# Mutating a minibinder against a bacterial DUF2007 protein

The target, a bacterial DUF2007 domain-containing protein (possibly a single domain of it): MNEETNEETVELIAVQGEVEASVIKGLLGSAGIMAIMKSDVVQGVTPITVDGLGVVKVFVKQGDLERARELIEEYRRGE

The starting minibinder, 93 residues long: NNSKKDIEIYKSMLRLVEKLQNLEKKGEVEKITESDTKEVMKFAEFLYKKGEIHIIRLFLKLFEQLYKQSGGNNKGIQLAIKFLLKLLKKAQQ

Predicted complex (target, then binder):
């Protein structure tokens, strides 16, 4: 039993820049979905202003993935 | 609480961020409208009330880049920057 690790997260979306990722986290949070942002900072500059490596990944709990995807699709369709 | 209302506000905010990022990529910052900058100010106030100060700082960074790309010739972007700075200063108190 892995009670200490019961919060497994999966990738929901990858976006360009911290602004979009942070607002997505806010959107998910307002719907009761907790999210984690992970940026790719290994080799380059990864601030919101730098090219090529500015990808920010947003992760959610596996049980929230379907709901989170629906919210993303709704905003992108203007619903 | 007002979670449904907040969801709609965040959705509108995301649409604006996507528009602004796309215009930045294309070098078309002149297409940022007065309505867009007014919406940024409304979103910034919403974020301030929610305590999401870190997102306000990220909006400031984005708008400073848009202003630089505009060559310093966009009043709407300039007003949005001044408003964001005012909110950030207020948050320090």

The site centred on a target helix carrying the hydrophobic Val19, Val23, Ile24 and Leu27, with the target's Tyr75 alongside and its acidic Glu18, Glu20 and Glu74 around the edge. The binder met this surface with helices 1 and 3.

All structures and outcomes here were computed rather than measured, with each mutation judged by how a structure prediction model rated the interface. Mutations always refer to the binder.

## Round 1: Q65R

Gln65, on binder helix 3, had no stable contact with the target. With arginine there, the design was predicted to bind better, and the mutation was kept. Arg65 lay against target Val50 and hydrogen-bonded to the backbone of target Asp51, so its longer reach probably brought this loop into play.

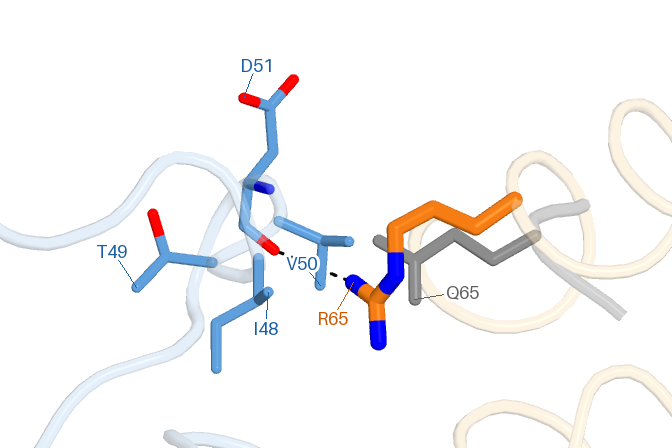
Q65R, with the old side chain in gray, the new one in orange, and target residues including Val50 and Asp51 in blue. In every panel, a dashed line is a polar contact in that particular model; the text counts only contacts that most of the models share.

## Round 2: L14E

Leu14, on binder helix 1, nestled among target Glu20, Val23, Ile24 and Tyr75. The mutant was predicted to bind far worse than the best design so far. The binder adopted another pose, leaving Glu14 beside the similarly charged target Glu18. Burying a carboxylate in the original hydrophobic patch was probably too costly.

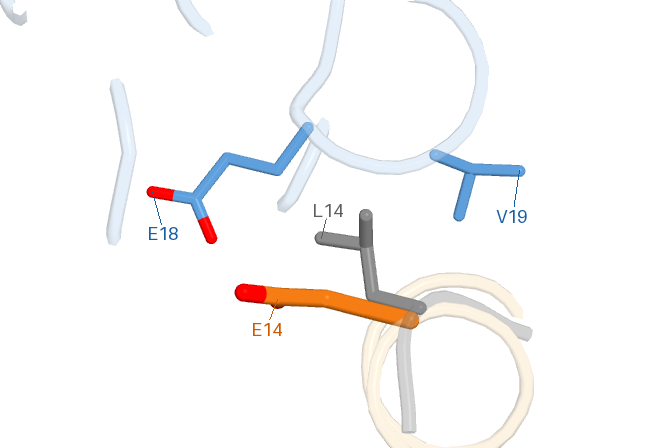
L14E near target Glu18 and Val19, with the old binder laid onto the new pose.

## Round 3: K61R

Binder Lys61 had initially touched target Ile48 but by now had no consistent partner. Arginine improved predicted binding and was carried forward with Q65R. It found no consistent partner either, so the contacts did not explain the gain.

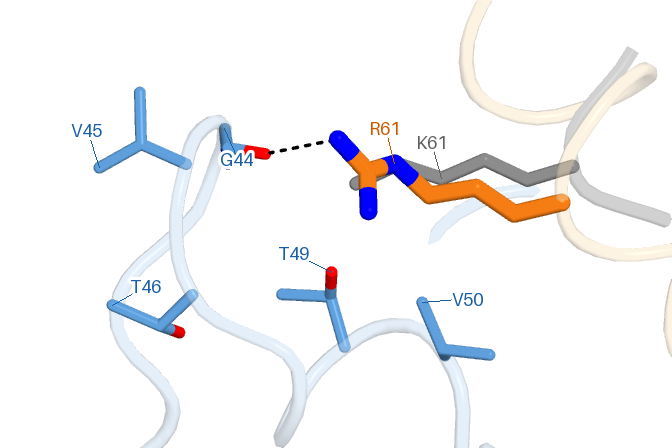
K61R with target Val45, Thr46, Thr49 and Val50.

## Round 4: Y10R/K11L/E18N/L58A

Binder Tyr10 covered target Gly26, Leu27 and Ser30, and Lys11 formed a salt bridge with target Glu74. The binder's Glu18 hydrogen-bonded to target Tyr75, while Leu58 rested on target Glu18 and Val19.

The combination was predicted to bind worse and was dropped. Arg10 and Ala58 kept their neighbours, but Leu11 lost the salt bridge and Asn18 the hydrogen bond. Those losses may have outweighed a new salt bridge from binder Arg61 to target Glu18.

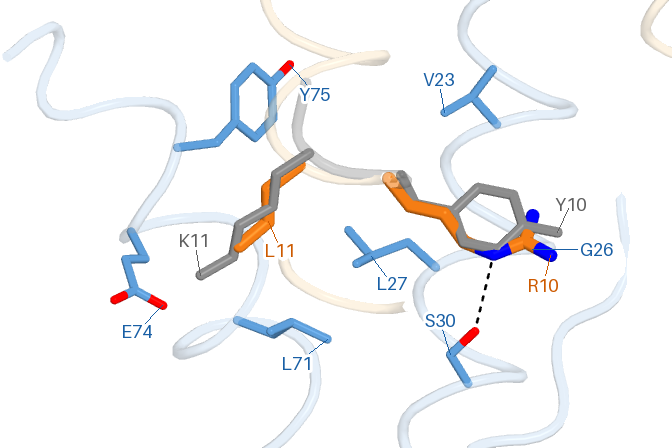
Y10R and K11L with target Gly26, Leu27, Ser30, Glu74 and Tyr75.

## Round 5: S3L/I7F/R15F/V17N

Along binder helix 1, Ser3 grazed target Ser30, Ile7 touched target Leu27, Ser30 and Ala31, Arg15 met target Tyr75, and Val17 sat on target Val19 and Glu20. Predicted binding was far worse, and the binder could not be placed reliably. Crowding at position 7 or polarity at 17 might have contributed, but no mutation could be singled out.

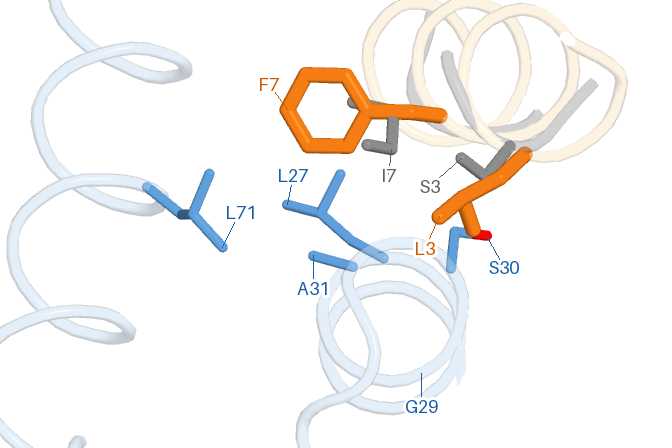
I7F and S3L with target Leu27, Ser30 and Ala31.

## Round 6: S3T/M13L/L14Y/R61T

Binder Met13 and Leu14 both pressed on target Val23, whereas Ser3 was peripheral and Arg61 lacked a regular contact. This variant was predicted to bind far worse, with no dependable pose. One possibility is that tyrosine was too large for the hollow occupied by binder Leu14.

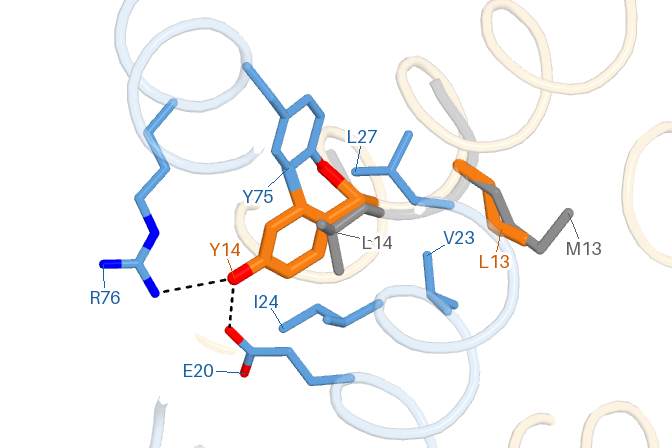
L14Y and M13L with target Glu20, Val23, Ile24 and Tyr75.

## Round 7: S3N/I7L/V17Y/R61W

Binder Ser3 and Arg61 changed again, now with Ile7 and Val17, which touched opposite ends of the target helix. The prediction was for far worse binding. The pose was too uncertain to interpret, though the bulky new rings may have been hard to accommodate.

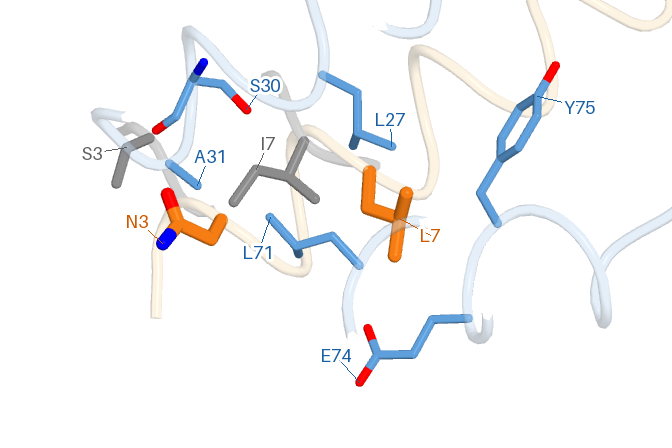
I7L and S3N with target Leu27, Ser30, Ala31 and Leu71.

## Round 8: L14F/E18D/R61K/R65N

Binder Leu14 and Glu18 both touched target Tyr75, Arg65 lay against target Asp51, and Arg61 remained unattached. Replacing them gave a design predicted to bind far worse. Phe14 reached target Val15 but lost target Val23 and Tyr75, the shorter Asp18 also lost that tyrosine, and Asn65 left the loop. Disturbed central packing and the removal of both favourable arginines were plausible causes.

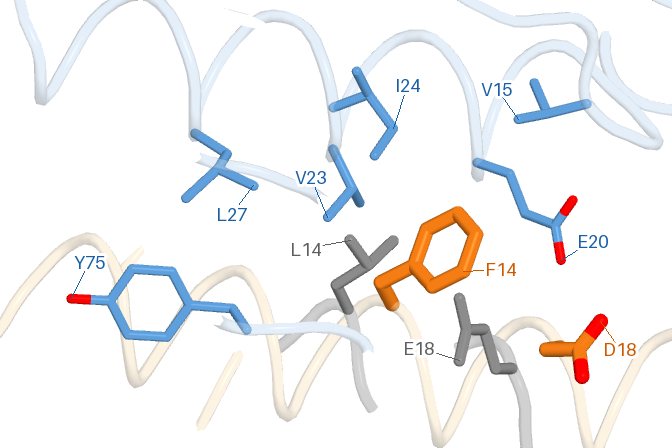
L14F and E18D with target Val15, Glu20, Ile24 and Tyr75.

## Round 9: K11Y/E24Q/L58A/L62Q

Binder Lys11 paired with target Glu74 and leaned on target Leu27 and Tyr75, while Glu24 had no lasting contact. On binder helix 3, Leu58 touched target Glu18 and Val19, and Leu62 only brushed the latter.

This design was predicted to bind better and became the best design so far, with all four mutations retained. Tyr11 fitted against target Leu27, Glu74 and Tyr75 and hydrogen-bonded to the backbone of target Leu71. Gln24 and Gln62 both hydrogen-bonded to the backbone of target Asp51, and Ala58 kept leucine's partners. Binder Gln21 and Gln24 also met target Leu53, and binder Lys25 bonded to target Gln16.

The gain probably came from aromatic packing plus a better grip on the loop, since glutamine can donate side-chain hydrogen bonds that glutamate and leucine cannot. The individual contributions were not separated.

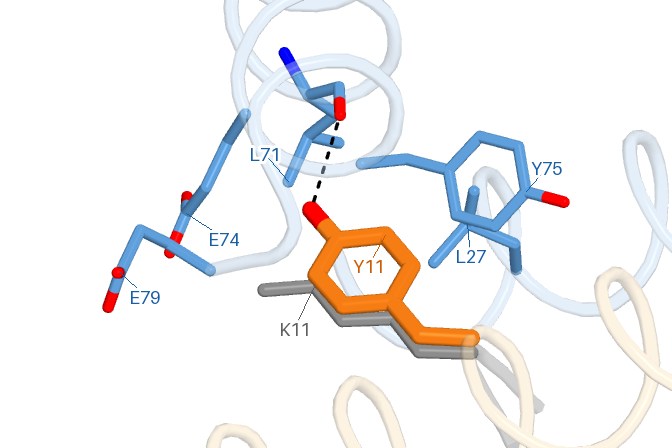
K11Y with target Leu27, Leu71, Glu74 and Tyr75.

## Round 10: R15M

Binder Arg15 lay against target Tyr75 and hydrogen-bonded to it through the binder's backbone. Methionine was predicted to bind about as well and was not adopted. Both contacts survived, suggesting that neither needed the positive charge.

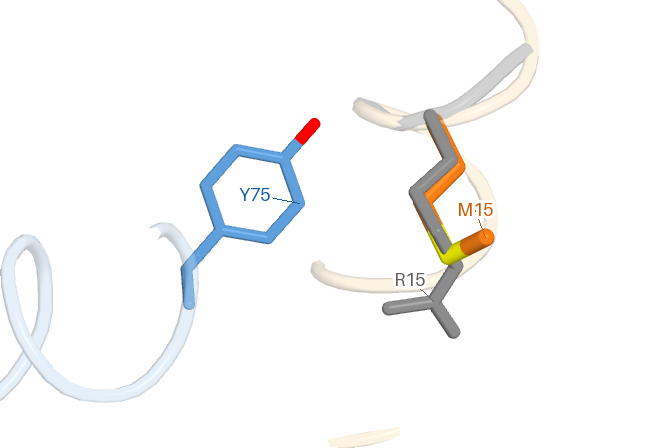
R15M beside target Tyr75.

## Round 11: K4R/E18K/Q21L/Q24E

Binder Lys4 had no regular partner. The other three made hydrogen bonds: binder Glu18 to target Tyr75, Gln21 to target Gln16 and Glu20, and Gln24 to target Asp51.

Predicted binding hardly changed, and the set was left behind. Arg4 and Lys18 formed salt bridges with target Glu74 and Glu79, respectively, but those hydrogen bonds disappeared, as did the one from binder Gln62. Gains and losses may have cancelled.

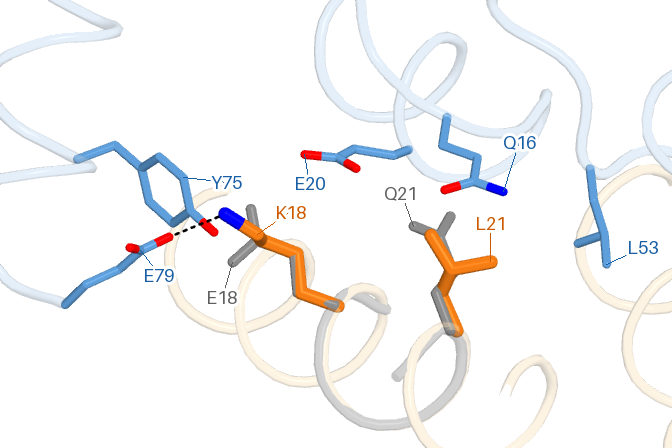
Q21L and E18K with target Gln16, Glu20, Tyr75 and Glu79.

## Round 12: F59L

Phe59, on binder helix 3, spanned target Val19 and Val23. The leucine variant was predicted to bind about the same, so phenylalanine stayed. Leu59 touched only target Val19, perhaps a tolerable loss because binder Met13 and Leu14 also covered target Val23.

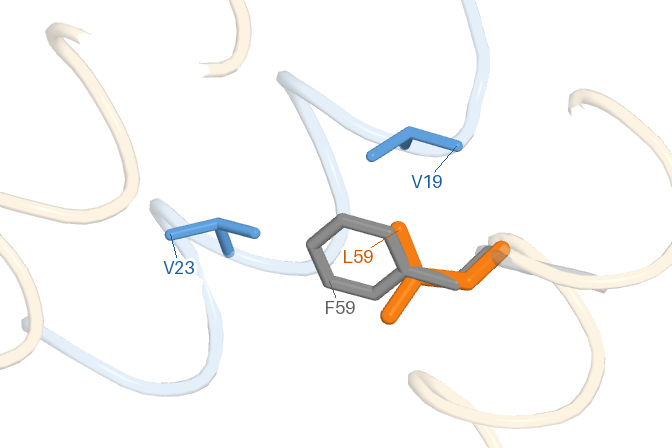
F59L with target Val19 and Val23.

## Round 13: Y11W/M13Q/A58S/R65K

Binder Tyr11 bonded to target Leu71, Met13 touched target Val23, Ala58 sat against target Glu18 and Val19, and Arg65 now formed a salt bridge with that glutamate.

Together, the mutations made predicted binding far worse. Trp11 lost the hydrogen bond, Gln13 disengaged, and Lys65 merely skimmed the loop, without the salt bridge. Ser58 gained a hydrogen bond to target Ser22, apparently too little to offset losses on both binder helices.

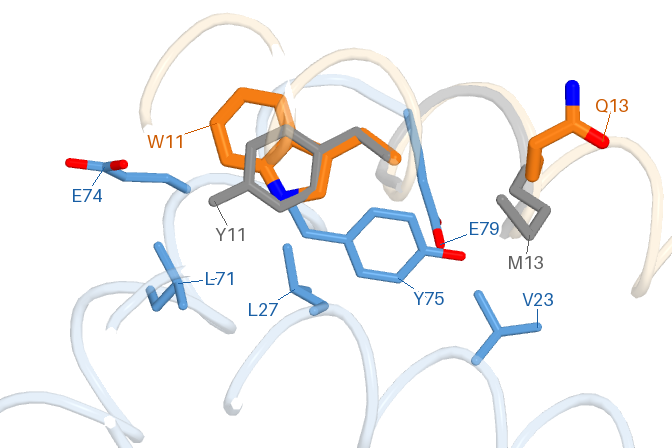
Y11W and M13Q with target Val23, Leu27, Leu71 and Tyr75.

## Round 14: K4D/Y10F/L14V/Q21N

Binder Lys4 was free, Tyr10 and Leu14 lay along the target helix, and Gln21 bridged target Gln16 and Glu20. The variant was predicted to bind worse than the best design so far. Every replacement kept the same partners, although binder Ile7 slipped off target Leu71, so the contacts offered little explanation. The smaller Val14 may have filled its space less well.

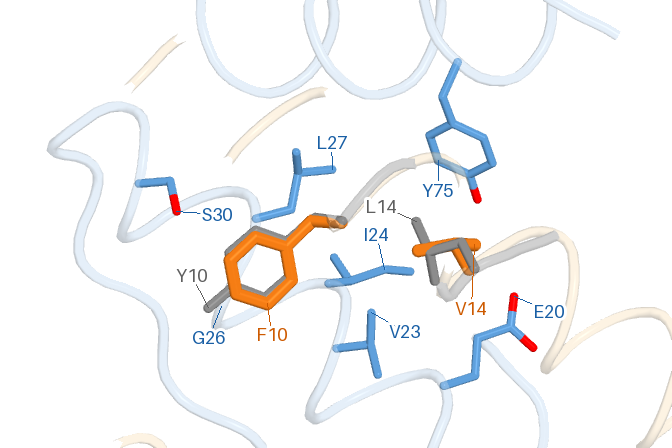
L14V and Y10F with target Val23, Ile24, Leu27, Ser30 and Tyr75.

## Round 15: R15K

Binder Arg15 met target Tyr75 through both packing and a backbone hydrogen bond. Lysine left predicted binding essentially unchanged and was not kept. The packing went but the bond remained, consistent with the backbone mattering more than the side chain here.

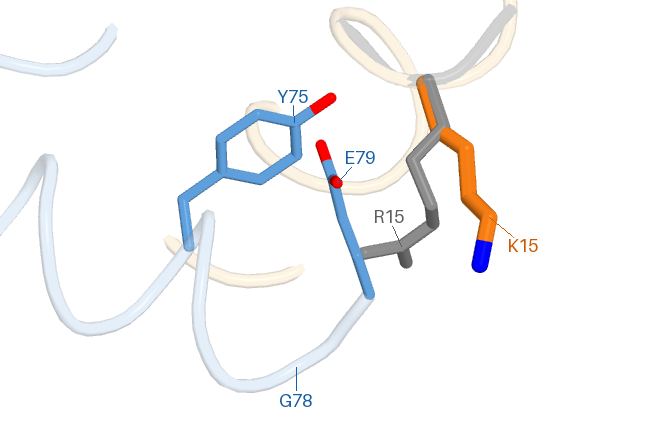
R15K with target Tyr75, Gly78 and Glu79.

## Round 16: Y10L

The ring of binder Tyr10 lay across target Gly26, Leu27 and Ser30. With leucine, the design was predicted to bind worse. Leu10 reached only target Leu27, and binder Phe59 lost touch with target Val23. Glycine leaves a shallow spot on a helix, which a broad ring probably covered better.

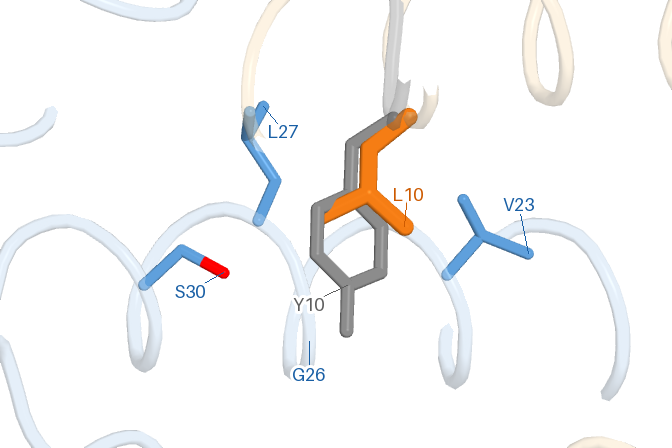
Y10L with target Val23, Gly26, Leu27 and Ser30.

## Round 17: K4E

Binder Lys4 made no persistent contact. Reversing its charge had little effect on predicted binding, and lysine stayed. Glu4 was equally unengaged, as expected of a position outside the main interface.

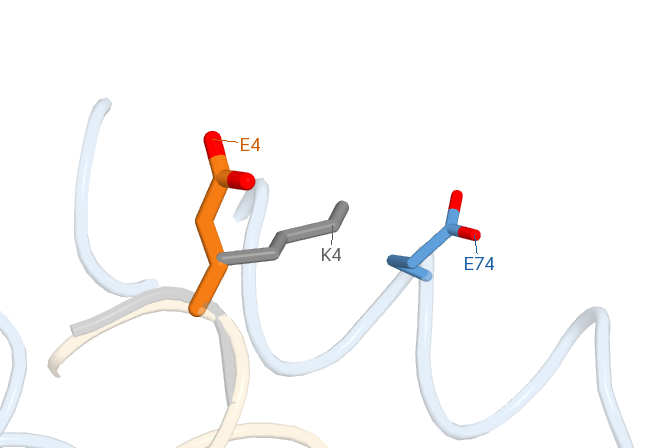
K4E with target Glu74.

## Round 18: I7V/Y10F/Y11D/K25Y

Binder Ile7, Tyr10 and Tyr11 surrounded target Leu27, while binder Lys25 hydrogen-bonded to target Gln16. The mutant was predicted to bind far worse. Asp11 retained only target Tyr75, and Val7, Phe10 and Tyr25 lost target Leu71, Ser30 and Gln16, respectively. Swapping a ring for a short acid near target Glu74 was a likely contributor, though it was not tested alone.

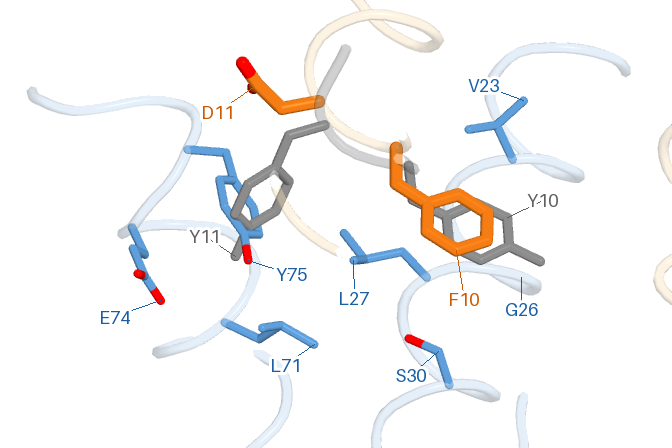
Y10F and Y11D with target Leu27, Ser30, Leu71, Glu74 and Tyr75.

## Round 19: Q21K

Binder Gln21 hydrogen-bonded to target Glu20 and the backbone of target Gln16. The lysine variant was predicted to bind about equally well and was not adopted. Lys21 kept the backbone bond and formed a salt bridge with target Glu20, but binder Glu18 let go of target Tyr75, possibly offsetting any benefit.

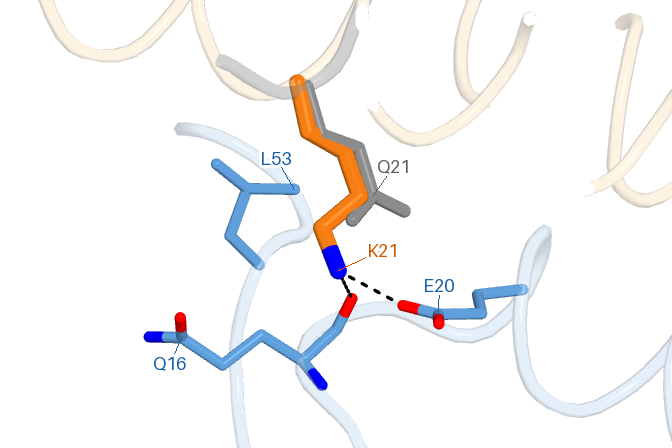
Q21K with target Gln16, Glu20 and Leu53.

## The final design: K11Y/E24Q/L58A/K61R/L62Q/Q65R

The best design overall came from round 9. It had a confidently modelled interface and was predicted to bind far better than the starting binder.

Its sequence: NNSKKDIEIYYSMLRLVEKLQNLQKKGEVEKITESDTKEVMKFAEFLYKKGEIHIIRAFLRQFERLYKQSGGNNKGIQLAIKFLLKLLKKAQQ

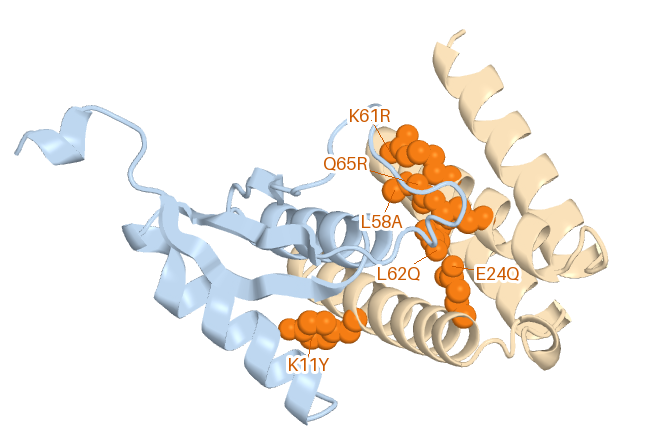
The final complex, with the target in pale blue, the binder in pale orange, and side chains that differ from the start as orange spheres.

## What this target wants from a binder

The predictions favoured a hydrophobic face on binder helix 1 covering target Val19, Val23, Ile24, Leu27 and Tyr75. That meant leucine at 14, an aromatic ring at 10, and a tyrosine at 11 able to reach the target backbone, supported by Ile7, Met13 and Val17.

Around that core, they favoured hydrogen-bond donors. Arginines at binder positions 61 and 65 each helped, and both eventually paired with target Glu18. Glutamines at 24 and 62, introduced alongside Tyr11 and Ala58, held the backbone of target Asp51. Binder positions 4, 15, 21 and 59 tolerated the single substitutions tried, and extra salt bridges did not reliably improve predicted binding.

The clearest things to avoid were an acid at binder position 14 and loss of the ring at 10. Combinations that resized Leu14, shortened Tyr11 to an acid, or put polar side chains at 13 or 17 also fared poorly in the predictions, although the accompanying mutations may have shared the blame.